# Reading an antibody interface with a DUF3703 protein

The starting design is an antibody Fv that rests mainly on its heavy-chain loops, against the helices and adjoining loops of a DUF3703 domain-containing protein from Betaproteobacteria. All structures and binding effects here are computed, not measured.

Target: MHDPIDFDPILYAHLMKKYRESAPHDLADQWLLLETLHVVSQTQFIPHLRVHDLMLHQAWRTRDWAEVSGQILRLLLVPLGHLTGRLPLGNSGRSDISPFKPMPPRRDMAEVVAQAHRTIARAAEIPS

Starting design: VH: QVQLQESGPGLVKPSQTLSLTCSFSGFSPTSVYYRDGWIRQPSGKGLEWLAYIDSDGDTEYNPSLKSRLTISKDTSKNQVSLKITSVTAADTAVYFCARTQSFRNPYWGQGTLVTVSS VL: DIQMTQSTSSLSASVGDRVTITCRASQRIDGNLAWYQQKPGKAVKLLIYYADSLQSGVPSRFSGSGSGTDYTLTISSLQQEDFATYFCQQNYELPWTFGQGTKLEIK

Predicted starting complex, target first:
């Protein structure tokens, strides 16, 4: 059961908000969020580009030059992948993985998505 | 340097409410992904998961005990609490708290013994 | 609820022995299994997660294997510090459930 997660704009917005609220020094949480955002958004051109832009900025801020160069490459490849339909679904988007390799989502990313769904469902039951 | 410290009453009389607190130190106070839970172990017996509360405030309970359990957190104090109502001798156990960060590497406390006795 | 069964409650062995501890789930858990070590008065220690992945800082003499419903923890050459109680845990579905434990004792 390795189908990629279909794009859900409510889920994407929730995760993006959570990323923006996360502390910049909590790199494990931040990369987990960015990787999950990549998996859930990679079928949508603009969200896919946005996530790689965020990964680039984070790599730059943390002086991770290998990641910087990998993200620059991926920003160039995203338009080509969408035009050709060759999207490596499930890929984390990180530089230590081939940009062409489809993958089943990691279990930690699945937990992020599951927690987000529960939180979104609970919030929908509470009047604003 | 991460630490989890359980704190509890030691002795509780039957029918009363058991309250436990877990204090966390050495963890990032701004972590957005953690899951704090409670597990107990009666003397000479196996481990039983009781409940967790996650970083978004969602709770889950062991269904066999759900009617008697309440888990809560105090983010400002970096603490998680568990209450068990209407205790009996069957609730005598060592109680552990545990934290999972980023859905990996659970950290366990050393446990605190709670005895339910008249 | 998924029941986790460790058929052996205690096991005697000598330093240097190869030891195998088994765990069986009442339904398929698709590798969603962890192994823990417990010593009196100490925090419980994770050894293996996802059935066969070694936790960082755990000696390589520990290994996990299995699939479906049947899982094993292997200690390839038992050391003095390995005498403890070992238990498995499934995290496939709530409630999370544990095996009853296997106590490893000095022969």
């Amino acid at each position: 059961m390795h189908d990629p997660i279909d794009f859900d704009p409510i889920l994407y917005a929730h995760l993006m908000k959570k990323y923006r609220e996360s502390a910049p020094h909590d790199l494990a949480d931040q990369w987990l969020l960015l990787e999950t955002l990549h998996v859930v958004s990679q079928t949508q051109f603009i969200p896919h580009l946005r996530v790689h832009d965020l990964m680039l900025h984070q790599a730059w801020r943390t002086r991770d030059w290998a990641e910087v160069s990998g993200q620059i490459l991926r920003l160039l490849l995203v338009p080509l992948g969408h035009l050709t339909g060759r999207l490596p679904l499930g890929n984390s988007g990180r530089s230590d993985i081939s940009p062409f390799k489809p993958m089943p989502p990691r279990r930690d990313m699945a937990e992020v998505v599951a927690q987000a769904h529960r939180t979104i469902a609970r919030a929908a039951e509470i009047p604003s | 340097q991460v630490q989890l410290q359980e704190s509890g009453p030691g002795l509780v009389k039957p029918s009363q409410t058991l309250s436990l607190t877990c204090s966390f130190s050495g963890f990032s106070p701004t972590s957005v992904y953690y899951r704090d839970g409670w597990i107990r172990q009666p003397s000479g017996k196996g481990l039983e998961w009781l409940a967790y509360i996650d970083s978004d405030g969602d709770t889950e309970y062991n269904p066999s005990l759900k009617s008697r359990l309440t888990i809560s957190k105090d983010t400002s104090k970096n603490q998680v609490s568990l209450k068990i109502t209407s205790v009996t001798a069957a609730d005598t156990a060592v109680y552990f708290c545990a934290r999972t960060q980023s859905f990996r590497n659970p950290y366990w406390g050393q446990g605190t013994l709670v005895t339910v006795s008249s | 609820d998924i029941q986790m069964t460790q058929s052996t409650s205690s096991l005697s062995a000598s330093v240097g022995d190869r030891v195998t501890i088994t765990c069986r789930a009442s339904q398929r858990i698709d590798g969603n299994l962890a192994w823990y070590q417990q010593k009196p008065g100490k925090a419980v220690k994770l050894l293996i997660y996802y059935a066969d992945s070694l936790q960082s800082g755990v000696p390589s003499r520990f290994s996990g294997s299995g699939s479906g419903t049947d899982y094993t923890l292997t200690i390839s050459s038992l050391q003095q510090e390995d005498f403890a109680t070992y238990f498995c845990q499934q995290n496939y579905e709530l409630p999370w459930t544990f095996g009853q434990g296997t106590k490893l004792e000095i022969k």

Binder residues are labelled heavy or light and numbered sequentially along each chain. In CDR-H1, heavy Y33 lies against target K18, D29, L33, V112 and Q115. CDR-H2 presents aspartates to target K18, R118 and R122. CDR-H3 sets heavy F103 against target L32 and V112, while the light chain meets target R107.

## 1. Heavy Y33E

Does heavy Y33E bind better or worse than the starting design? Far worse, by prediction.

The mutant cannot be placed reliably, so its contacts are unknown. Glutamate probably suits this site poorly because it brings a negative charge toward hydrophobic target L33 and V112 and acidic target D29.

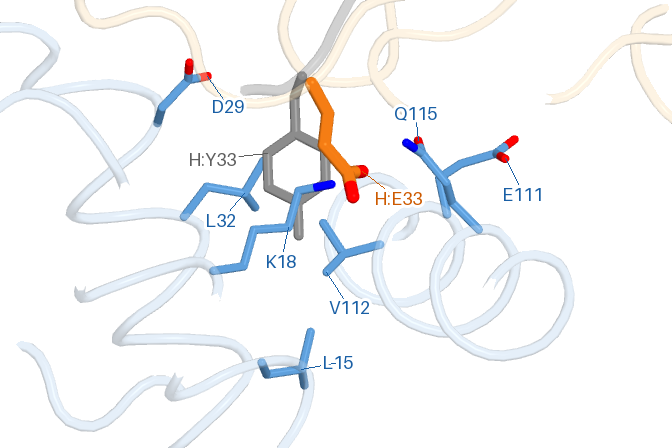
Heavy Y33E laid onto the earlier pose, with the old side chain gray, the new one orange and target residues, including K18, D29 and V112, blue. Throughout, dashed lines are the polar contacts of just the one model drawn; the text follows the consensus of the predictions, so the two can differ.

## 2. Heavy F103D

Would heavy F103D bind any differently from the starting design? Yes, it is predicted to bind more weakly.

Phenylalanine lies against target L32, D108, E111 and V112. The mutant's placement is uncertain, but aspartate would plausibly give up that packing and repel the acidic residues. The starting design remains the current lead.

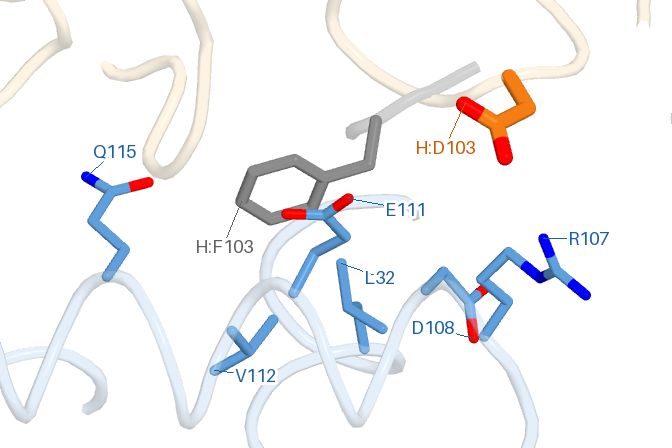
Heavy F103D laid onto the earlier pose, beside target L32, D108, E111 and V112.

## 3. Heavy Y33L

What affinity change is expected from heavy Y33L? A large increase, and this mutant becomes the current lead.

Leucine keeps contact with target D29, L33 and V112, leaves K18 and Q115, and reaches L32. Heavy F103 trades target L32 for Q115, and heavy R104 settles against target D108. A compact, nonpolar side chain seems to fit this hydrophobic patch better than tyrosine's long, polar-tipped ring.

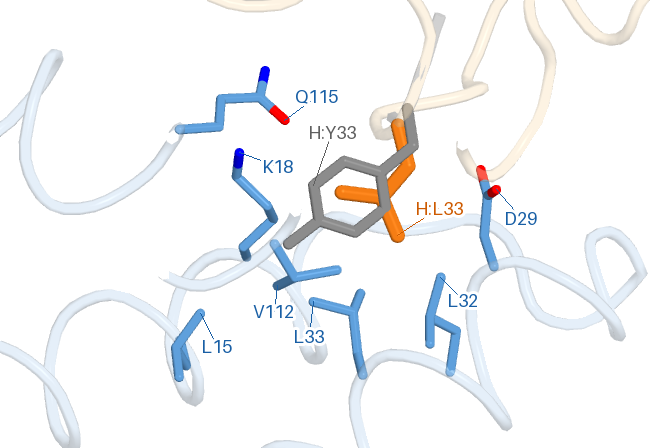
Heavy Y33L among target K18, D29, L32, L33 and V112.

## 4. Heavy D58N

Is heavy D58N worth making? Probably, yes: a gain in binding is predicted, and the mutation is carried forward.

Like aspartate, asparagine rests against target R118 and hydrogen-bonds to T119. The salt bridge with target R122 becomes a hydrogen bond, and heavy Y52 gains a hydrogen bond to target R118. A neutral amide may suit this polar network better, even beside arginines.

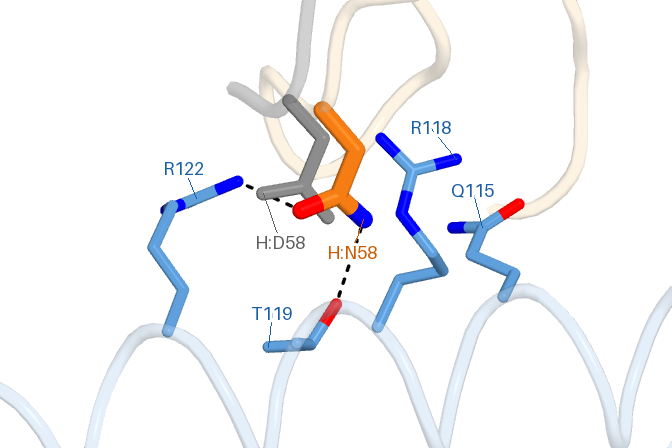
Heavy D58N with target Q115, R118, T119 and R122.

## 5. Light W96Y

Does light W96Y lose affinity? No, it gains predicted affinity and joins the current lead.

This CDR-L3 tryptophan has no lasting contact with the target, and tyrosine only grazes target E111. Elsewhere, heavy V32 loses its packing against target D29, and heavy D56 its hydrogen bond to target Q115. These contacts do not explain the gain, though removing tryptophan's bulk may help neighbouring loops settle.

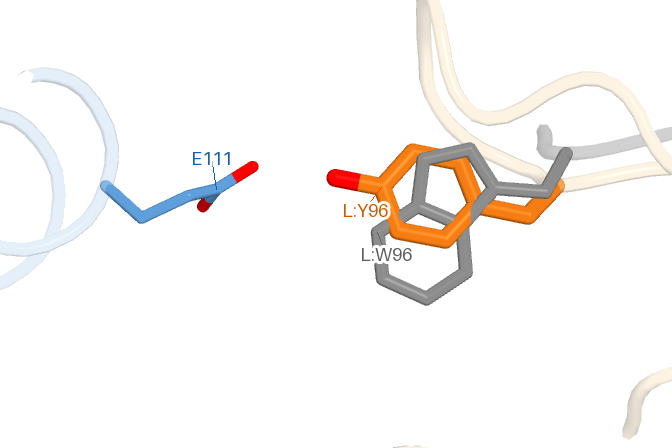
Light W96Y near target E111.

## 6. Heavy L33Q

If built, would heavy L33Q beat the current lead? Probably not; it is predicted to fall far short.

Glutamine still meets target D29, L33 and V112, but exchanges L32 for K18. New hydrogen bonds appear, including one from its backbone to target D29. They apparently cannot repay the cost of burying a polar amide in a hydrophobic patch.

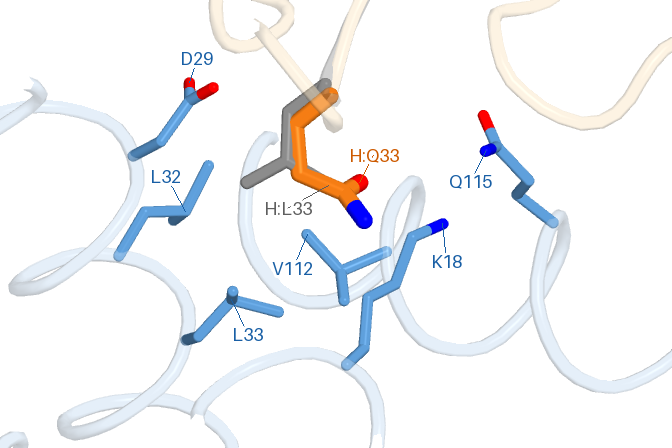
Heavy L33Q among target K18, D29, L32, L33 and V112.

## 7. Light Y96L

Is light Y96L a better or worse binder than the current lead? Neither; predicted binding is about the same, and tyrosine stays.

Leucine makes no persistent target contact, which suggests that tyrosine's brush with target E111 contributes little.

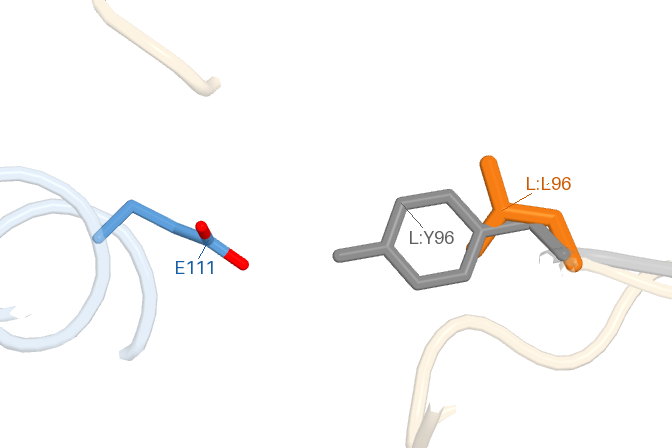
Light Y96L near target E111.

## 8. Heavy R35P

Would heavy R35P change binding? Yes, modelled binding is much weaker.

The salt bridge to target E111 disappears, as do hydrogen bonds from heavy S28 and T30 to the target loop at H25 and D26. Proline restricts the backbone and lacks an amide hydrogen, so distortion of CDR-H1 may matter more than the missing charge.

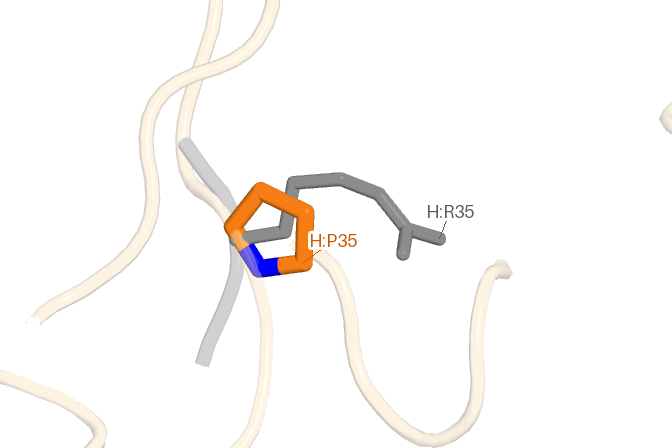
Heavy R35P, with the old binder laid onto the new pose and no target residue close enough to draw.

## 9. Heavy D56A

How is affinity expected to respond to heavy D56A? With a decrease.

Aspartate forms a salt bridge with target K18 and a hydrogen bond to T119. Alanine loses both, although it still touches target Q115 and keeps the backbone hydrogen bond to R122. The carboxylate's interactions are the likely difference.

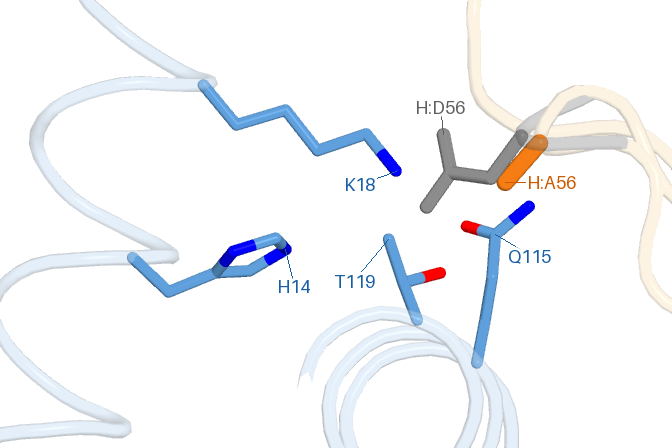
Heavy D56A with target H14, K18, Q115 and T119.

## 10. Heavy Y34T

Is heavy Y34T worth a try? Probably not; binding is predicted to fall.

Both side chains only skim target Q115, yet heavy S28 and T30 lose their hydrogen bonds to the target loop at H25 and D26, while some other contacts form. Tyrosine may support the shape of CDR-H1 from within the antibody.

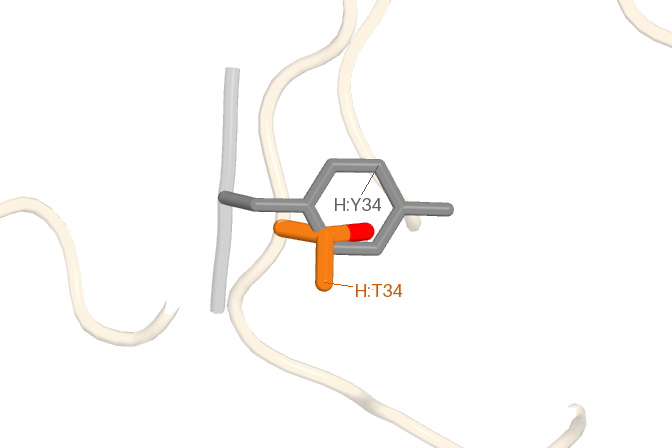
Heavy Y34T, with no target residue close enough to draw.

## 11. Heavy D56Q

Does heavy D56Q cost affinity? Yes, a loss is predicted.

Like alanine, glutamine retains contact with target Q115 and the backbone bond to R122, but loses the links to K18 and T119. Polarity alone appears insufficient: aspartate's charge, its shorter reach or both probably matter.

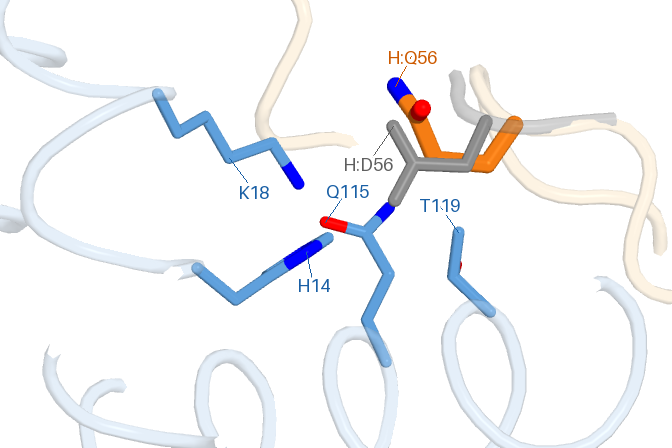
Heavy D56Q with target H14, K18, Q115 and T119.

## 12. Heavy R35H

Would a heavy R35H mutant outdo the current lead? Probably not; they are predicted to be even, so arginine stays.

Histidine gives up the salt bridge with target E111 and finds no stable replacement. That bridge therefore seems dispensable, supporting a backbone explanation for the proline result.

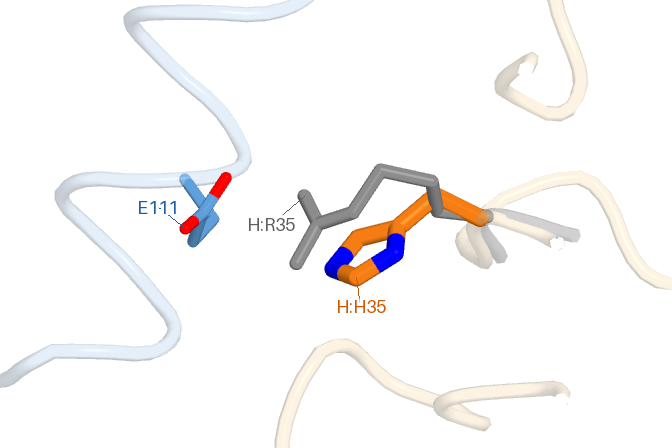
Heavy R35H near target E111.

## 13. Light Y96E

Does light Y96E strengthen or weaken binding? Neither to any real extent, by prediction, and the current lead stands.

Glutamate loses the faint contact with target E111 and makes no lasting one of its own. Tyrosine, leucine and glutamate fare alike, so the earlier gain probably comes from removing tryptophan.

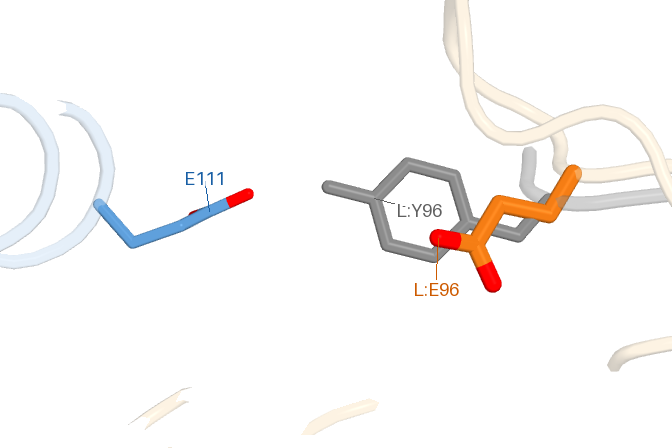
Light Y96E near target E111.

## 14. Heavy D54S

Would heavy D54S alter the hold on the target? Yes, it is predicted to weaken it.

In the current lead, aspartate sits against target Q115, whereas serine just brushes target R118. Heavy D56 gains salt bridges to target R118 and R122, but CDR-H1 loses hydrogen bonds and heavy R35 approaches the similarly charged target R107. Aspartate may help keep the loops aligned.

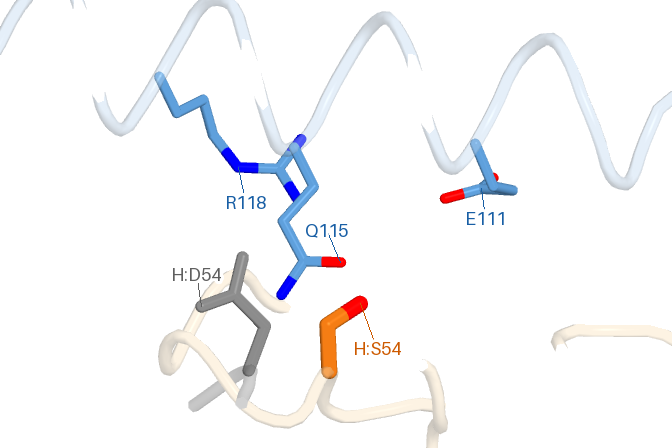
Heavy D54S with target E111, Q115 and R118.

## 15. Heavy L33H

What is the expected effect of heavy L33H on affinity? A large decrease, so leucine stays.

Histidine touches target D29 and V112 but loses L32 and L33, and hydrogen bonds from heavy S28 and T30 also disappear. Its flat, polar ring seems a poor substitute for leucine's branched hydrocarbon.

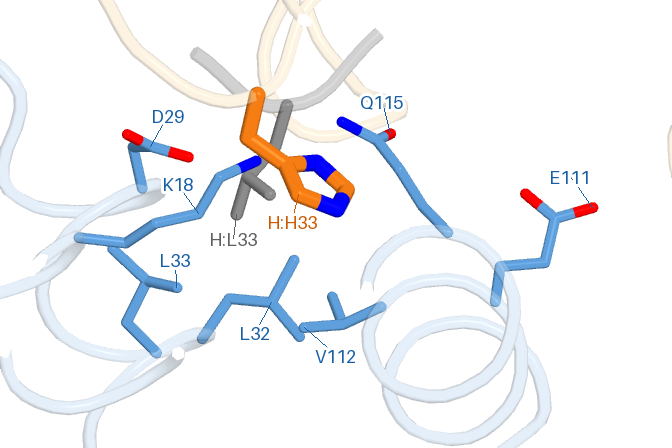
Heavy L33H among target D29, L32, L33 and V112.

## What this target wants from a binder

The best design combines heavy Y33L, heavy D58N and light W96Y. It is predicted to bind far better than the start, with a confidently modelled interface.

Final design: VH: QVQLQESGPGLVKPSQTLSLTCSFSGFSPTSVLYRDGWIRQPSGKGLEWLAYIDSDGNTEYNPSLKSRLTISKDTSKNQVSLKITSVTAADTAVYFCARTQSFRNPYWGQGTLVTVSS VL: DIQMTQSTSSLSASVGDRVTITCRASQRIDGNLAWYQQKPGKAVKLLIYYADSLQSGVPSRFSGSGSGTDYTLTISSLQQEDFATYFCQQNYELPYTFGQGTKLEIK

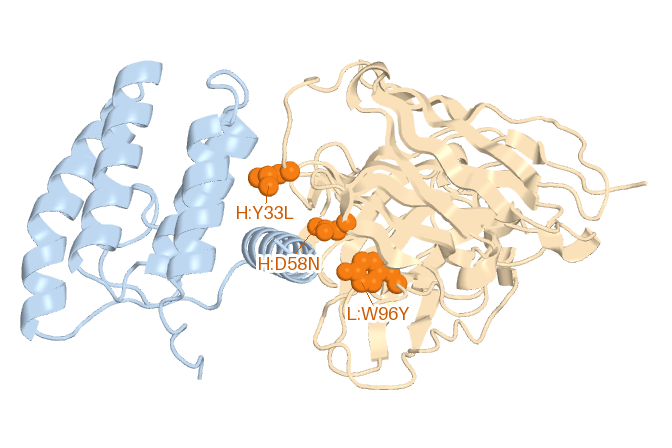
The final complex, with the target pale blue, the binder pale orange and the side chains changed by heavy Y33L, heavy D58N and light W96Y as orange spheres.

Above all, the predictions favor leucine at heavy 33, against target L32, L33 and V112, with phenylalanine nearby at heavy 103. In CDR-H2 they favor aspartate at heavy 54 by target Q115, aspartate at heavy 56 for target K18 and T119, and neutral asparagine at heavy 58 for target T119 and R122. Heavy 35 accepts arginine or histidine, and light 96 accepts varied side chains smaller than tryptophan.

The predictions argue against polar or charged residues at heavy 33, aspartate at heavy 103, and removing the carboxylate at heavy 54 or 56. They also disfavor threonine at heavy 34 and proline at heavy 35, which may unsettle CDR-H1 where it meets target H25 and D26.